Substitutions in a minibinder against the cupin protein WbuC

The target was the bacterial cupin fold metalloprotein WbuC, with this sequence: MRLIDKNQLETLYGQAGQSERLRSHLLLHDSHQDKVQRLLIALVKGSYVDPHYHELPHQWEMFIVMQGQVQVCLYGKDGEIINKFVAGENTTINIVEFSPGDIHSVECLSPRALMMEVKEGPFDPTFAKAFI

The starting binder had 66 residues: GEKRFAARLFRMLKGRYRLVIIVWDEENYQEPLEVFFDYTAEELAKVKSLDELIEEAIEIAKERYR

Predicted complex (target, then binder):
């Protein structure tokens, strides 16, 4: 049994506040080869994940917003925004799942936010993200 | 642990290019480091050695990965 307590989450938030990208990760799986990969992501206000997509056919990913609020944008191949919404606390959306090829960005709007990311392995760092 | 790296150059919209250097350690299971180097088409066209540009980018990224 593994428990992730509030002290660990505060440490993760502290690391996010000190990082250049204003976010930090806690991996809950043991290797890049694990079939089910899941991680916690702590973000602080202004953390921005550039528009990107995932090239490989198994690279779906689910974001579960547990605390705070993040803005999600979905883009067309020409760079136009086709969908824009806020997910998390005090919204109607807590879970976002992207299909492979969905071009998306994520921005932390609240002072802090906590998400769980779930995805299918294997993870190949070379194919982590692609850009338009 | 032994650091590994990968370099990818993406052609982006509006005549832009992004060189992405990824650094990770297979024995220390943590999130890989991604470093972006962005160029206009004009800037990239003036580069005399793409291989040297990539090697310099790799060295910069490796120094950031602790």
């Amino acid at each position: 049994m593994r428990l992730i307590d509030k002290n660990q989450l505060e440490t993760l938030y502290g690391q996010a506040g000190q990082s250049e990208r204003l976010r930090s990760h806690l991996l809950l799986h043991d290797s890049h080869q694990d079939k089910v990969q899941r991680l916690l992501i702590a973000l602080v206000k202004g953390s921005y994940v550039d528009p990107h997509y995932h090239e490989l056919p198994h690279q779906w990913e689910m974001f579960i917003v547990m605390q705070g609020q993040v803005q999600v944008c979905l883009y067309g191949k020409d760079g136009e925004i086709i969908n824009k919404f806020v997910a998390g606390e005090n919204t109607t959306i807590n879970i976002v799942e992207f299909s492979p090829g969905d071009i998306h960005s994520v921005e932390c709007l609240s002072p802090r936010a906590l998400m769980m990311e779930v995805k299918e392995g294997p993870f190949d760092p070379t194919f982590a993200k692609a850009f338009i | 642990g032994e650091k590994r790296f990968a370099a990818r150059l993406f052609r982006m919209l509006k005549g832009r290019y992004r060189l992405v250097i990824i650094v990770w350690d297979e024995e220390n299971y943590q999130e890989p480091l991604e470093v972006f180097f962005d160029y206009t088409a004009e800037e990239l066209a003036k580069v005399k050695s793409l291989d040297e540009l990539i090697e310099e980018a790799i060295e910069i990224a490796k120094e950031r990965y602790r």

The site consisted mostly of target loops. Three binder strands lay against the target's C-terminal stretch, F123 to I132, with several side chains gathered around target F131. Binder R8 and R18 formed salt bridges with target E55 and D50, respectively, and binder E34 with target R21 and K129. A binder loop reached target H25, D30 and S31.

All structures and binding changes were computed, and none was checked by experiment. Each mutant was made from the best design so far, and every substitution was in the binder.

The first mutant was A6T+V20I+P32Y. Strand residues A6 and V20 had touched target T126 and F131, respectively, and loop residue P32 target F123 and P125. With these substitutions, the modelled complex seemed far more loosely bound. No reliable pose emerged to show which was responsible.

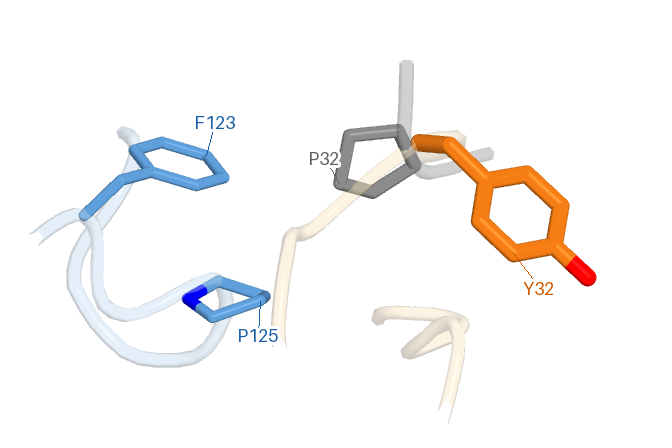
P32Y is overlaid on the earlier pose near target F123 and P125, with the old side chain gray, the new one orange and target residues blue. Dashes in these pictures mark polar contacts in a single prediction; the text follows the consensus of the predictions, so the two can differ.

In V20L+E26S+E34R, V20 had rested on target F131, loop residue E26 had grazed target H32, and E34 had paired with target R21 and K129. The predicted change in binding was a large decrease, with no dependable pose. Arginine facing two positive residues may have been repelled, although it was not tested alone.

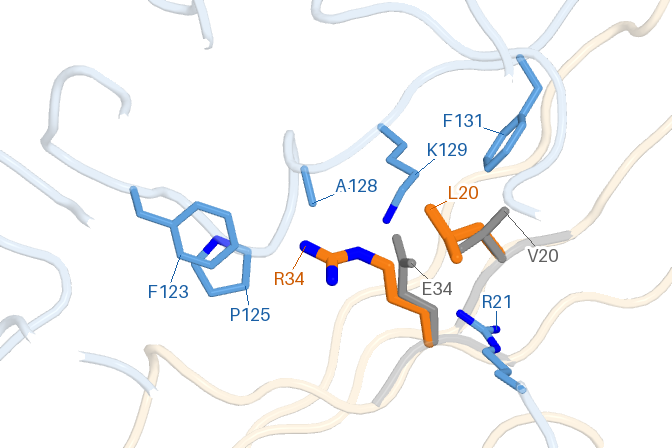
E34R and V20L are overlaid on the earlier pose near target R21, K129 and F131.

M12N+L13P+P32D altered M12, which had touched target F131 and I132, its strand neighbour L13, against target D78 and I132, and P32, against target F123 and P125. The combination appeared detrimental to predicted binding. D32 gained salt bridges to target R23 and K129, and P13 met target G79 and I132, but N12 only brushed target I132. Lost nonpolar packing may have outweighed the new charge pairs.

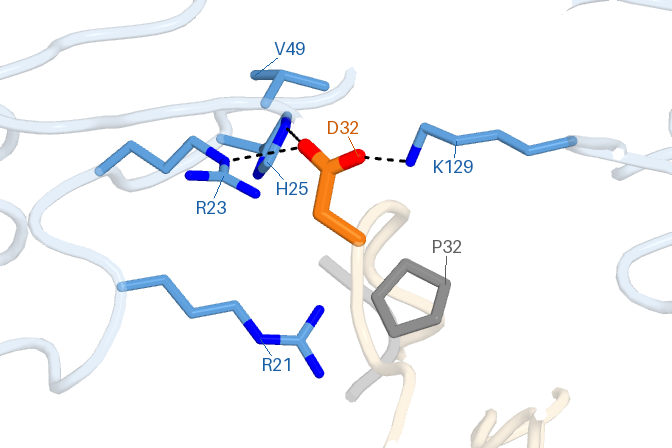
P32D is shown in the new pose with target R21, R23, H25 and K129.

Y29F removed the hydroxyl from a loop tyrosine that had lain against target D30 and S31. The modelled complex seemed more tightly bound, and this mutant became the best design so far. F29 kept both contacts and added target L27, H29 and H32. Without a polar tip to accommodate, the ring probably settled more fully into this patch.

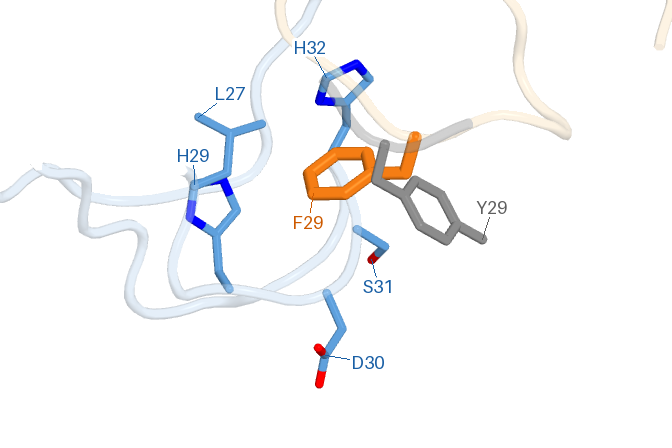
Y29F is shown with target L27 and H29 through H32.

E31D shortened an acidic loop residue that had leaned on target H25. The predicted change in binding was an increase, and D31 was carried forward with F29. It retained that contact and formed salt bridges with target R21, R23 and K129, plus a backbone hydrogen bond to target R21. The shorter side chain presumably placed its charge better, although binder R18 lost its bridge to target D50.

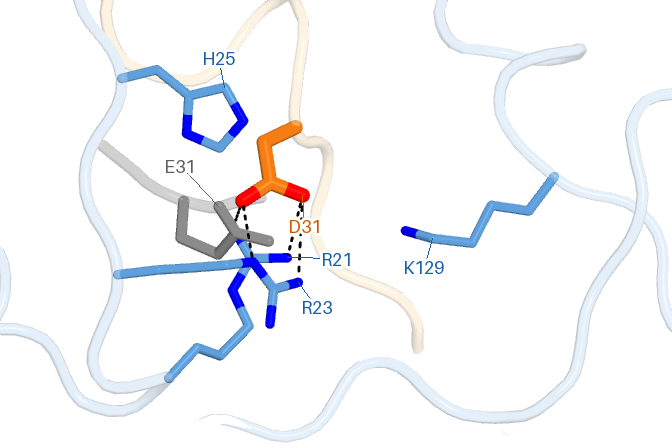
E31D is shown in the new pose with target R21, R23, H25 and K129.

F36Y added a hydroxyl to a third-strand ring that had packed against target F131. It appeared detrimental to predicted binding. Y36 kept that contact, while binder D31 lost its bridge to target K129. The hydroxyl may have nudged the interface, but the local contacts offered no clear explanation.

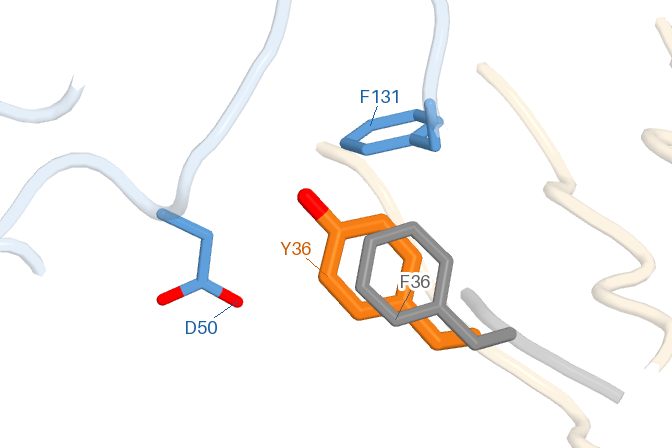
F36Y is shown with target D50 and F131.

R8I+F10Q+F36L changed three strand residues. R8 had paired with target E55 and hydrogen-bonded to the backbone of target T126, F10 had covered target A130 and F131, and F36 had also touched target F131. The modelled complex seemed much more loosely bound, and its arrangement was uncertain. Removing a polar anchor and two aromatic rings together probably left too little support.

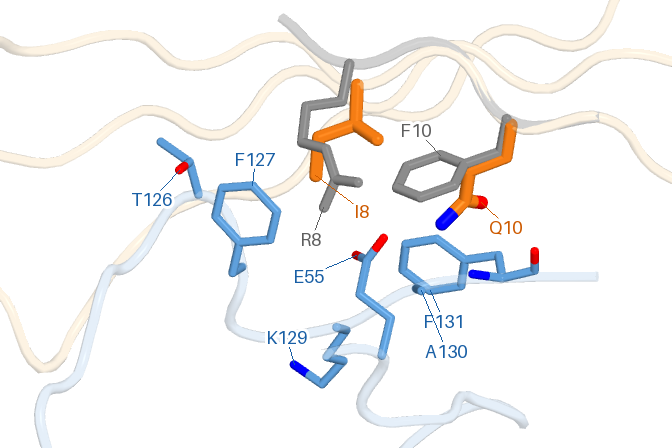
R8I and F10Q are overlaid on the earlier pose near target E55, T126, A130 and F131.

Before F29R+D31L+R64L, F29 had contacted target H32, F123 and P125, D31 had bridged target R21, R23 and K129, and helix residue R64 had paired with target E20. Predicted binding fell sharply. In a shifted pose, R29 paired with target D30, L31 touched target H25 and L27, and L64 had no steady partner. The new contacts apparently could not replace the lost ring packing and salt bridges.

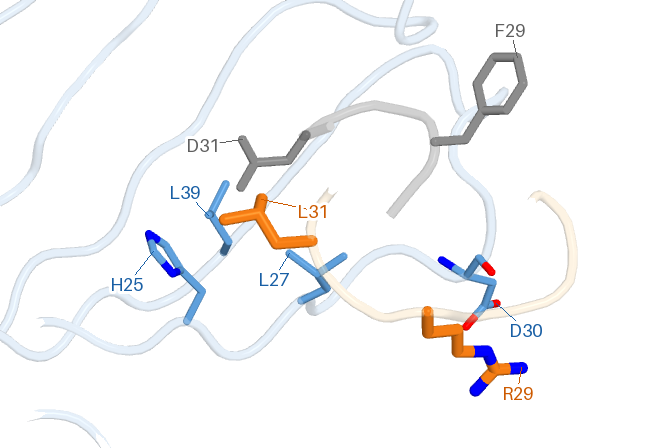
D31L and F29R are shown in the new pose with target H25, L27 and D30.

In A6V+V20I+Q30G, A6 had grazed target T126 and V20 had touched target F131. Loop residue Q30 had packed against target L27 and F123 and hydrogen-bonded to target H29, H32, Q37 and K119. The combination appeared beneficial to predicted binding, and all three substitutions were kept. The pose shifted: V6 reached target P125, I20 stayed on target F131, and binder R18 regained target D50 and F131, while G30 made little contact. Larger strand side chains and a more flexible loop may have offset the lost hydrogen bonds, but their contributions could not be separated.

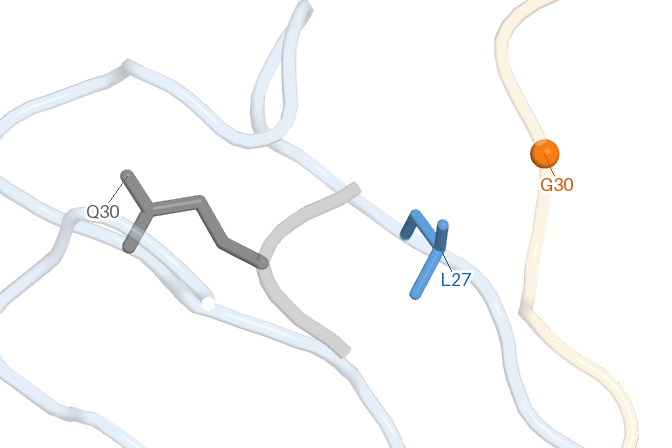
Q30G is shown in the new pose with target L27.

R18L replaced the second-strand arginine that had paired with target D50 and lain against target F131. The modelled complex seemed far more loosely bound, with no trustworthy pose. Leucine offers packing but lacks arginine's reach and charge, which probably mattered in this arrangement.

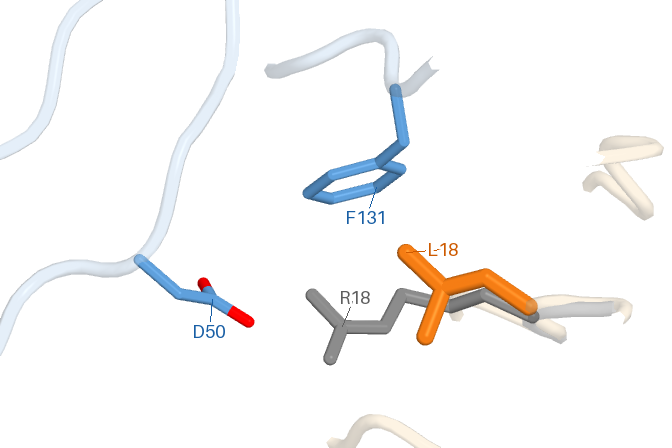
R18L is overlaid on the earlier pose near target D50 and F131.

F29D put an acid in place of the ring that had contacted target L27 and H29 through H32. The computed change in binding was a large decrease, and the binder could not be placed reliably. Aspartate probably left the patch unfilled and may have been repelled by target D30.

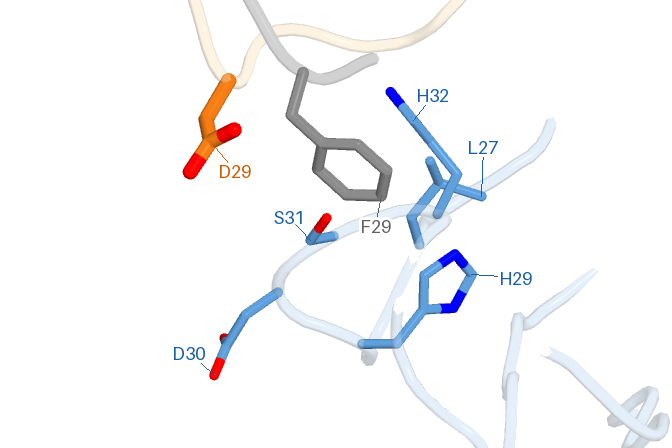
F29D is shown with target L27 and H29 through H32.

In V6A+M12I+E34Y, V6 had touched target P125, M12 had covered target F131 and I132, and E34 had bridged target R21 and K129. The combination appeared strongly detrimental to predicted binding and gave no convincing pose. Loss of the acid was a plausible cause, though reduced first-strand packing could also have contributed.

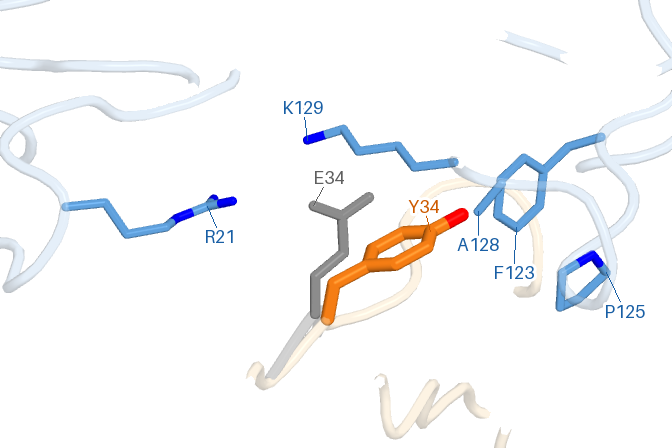
E34Y is overlaid on the earlier pose near target R21, F123 and K129.

F10Y+I22M+E34V changed one residue in each strand. F10 had rested on target A130 and F131, I22 on target P125 and A128, and E34 had paired with target R21 and K129. The modelled complex seemed much more loosely bound, and its geometry was unresolved. Every mutant lacking E34 had fared poorly, suggesting a need for its charge, but each also carried other substitutions.

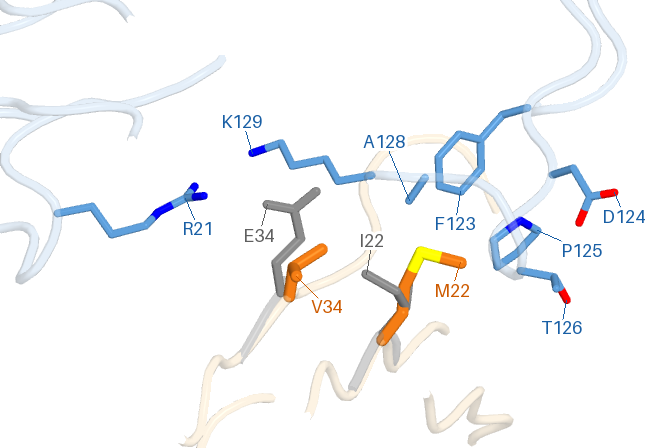
E34V and I22M are overlaid on the earlier pose near target R21, P125, A128 and K129.

G30W added a bulky ring where the loop glycine had only skimmed target L27 and H32. Predicted binding showed a large decrease. W30 touched target L27, H29, H32, Q37 and F123, but binder E34 lost its bridge to target R21, and binder I22 and P32 each lost packing. Making room for tryptophan probably displaced more useful contacts.

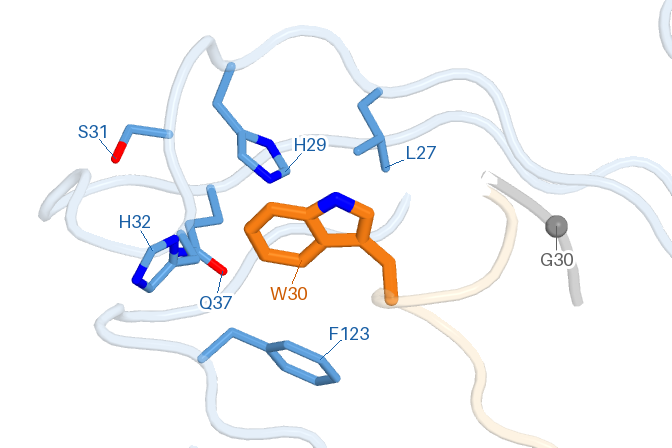
G30W is shown in the new pose with target L27, H29, H32, Q37 and F123.

V6T exchanged a methyl group for a hydroxyl on the first-strand residue that had touched target P125. It appeared highly detrimental to predicted binding, leaving no reliable pose. Because the two side chains are similar in shape, polarity was the likely cause: a proline ring offers a hydroxyl no hydrogen-bond partner.

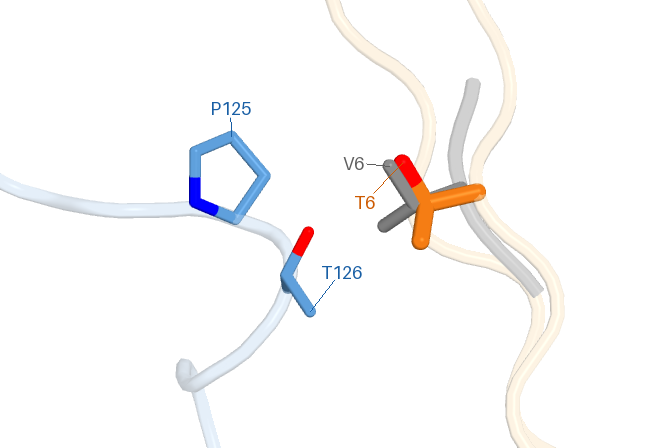
V6T is overlaid on the earlier pose near target P125 and T126.

L13I moved the branch point of a first-strand side chain that had rested on target D78 and I132. The modelled complex seemed about as tightly bound, and L13 was retained. I13 kept both contacts and added a backbone-to-backbone hydrogen bond with target I132. Either nonpolar isomer apparently suited this position.

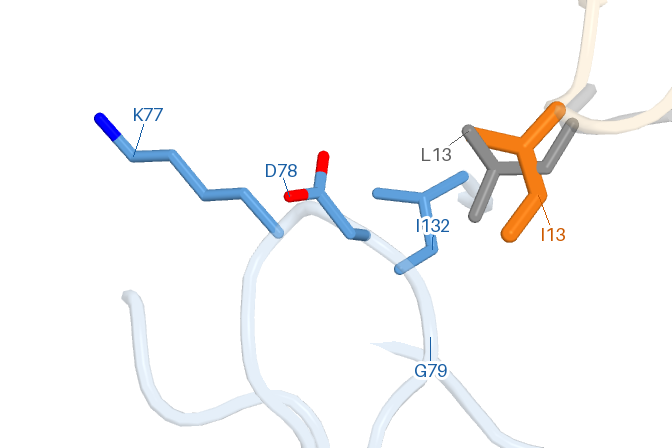
L13I is shown with target K77, D78, G79 and I132.

In V6L+R18S+I20A, V6 had touched target P125, R18 had paired with target D50, and both R18 and I20 had packed against target F131. Predicted binding dropped steeply, with no dependable pose. The loss of arginine echoed R18L, although crowding at position 6 or a gap at position 20 could also have contributed.

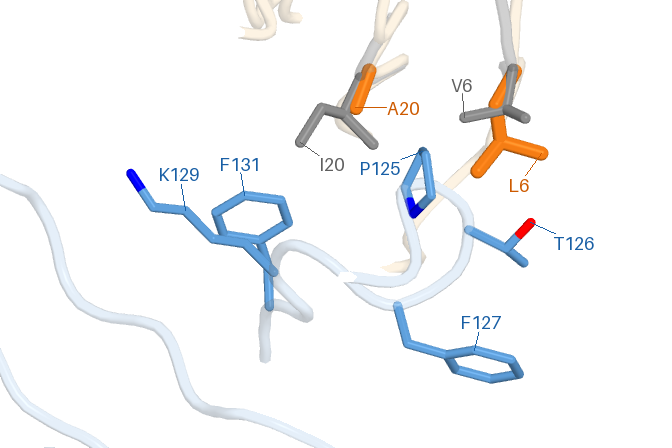
V6L and I20A are overlaid on the earlier pose near target P125, T126 and F131.

The best design overall carried A6V+V20I+Y29F+Q30G+E31D. Its interface was modelled with confidence, and it was predicted to bind far better than the starting design. Its sequence was: GEKRFVARLFRMLKGRYRLIIIVWDEENFGDPLEVFFDYTAEELAKVKSLDELIEEAIEIAKERYR

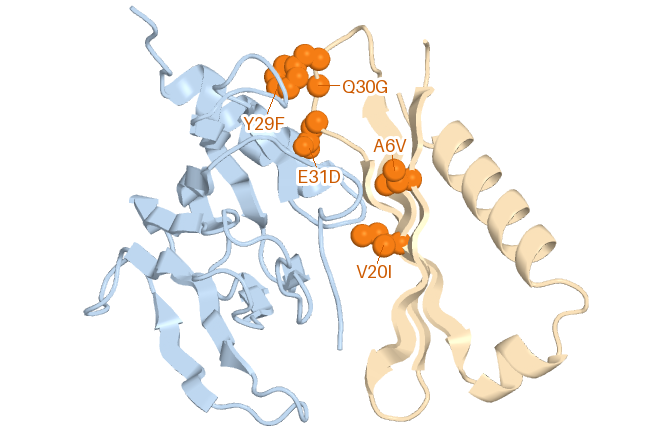
The final complex is shown with the target pale blue, the binder pale orange and the side chains that differ from the start as orange spheres.

For this target, the predictions favored a nonpolar strand surface against the C-terminal stretch. Binder F10, M12, I20 and F36 surrounded target F131, binder V6, I22 and W24 covered target P125, and either leucine or isoleucine at position 13 met target I132. Complementary charges accompanied this packing, with binder R8 and R18 facing target E55 and D50, and binder E34 facing target R21 and K129. Of these three, only R18 was tested alone.

In the binder loop, the predictions favored phenylalanine at 29, glycine over tryptophan at 30, and aspartate at 31. In the final pose, that aspartate hydrogen-bonded to target H25 and no longer made its earlier salt bridges. The predictions disfavored hydroxyls at positions 6, 29 and 36, an acid at 29, and removal of the charged strand residues, and they did not reward extra local contacts that came at the expense of the surrounding interface.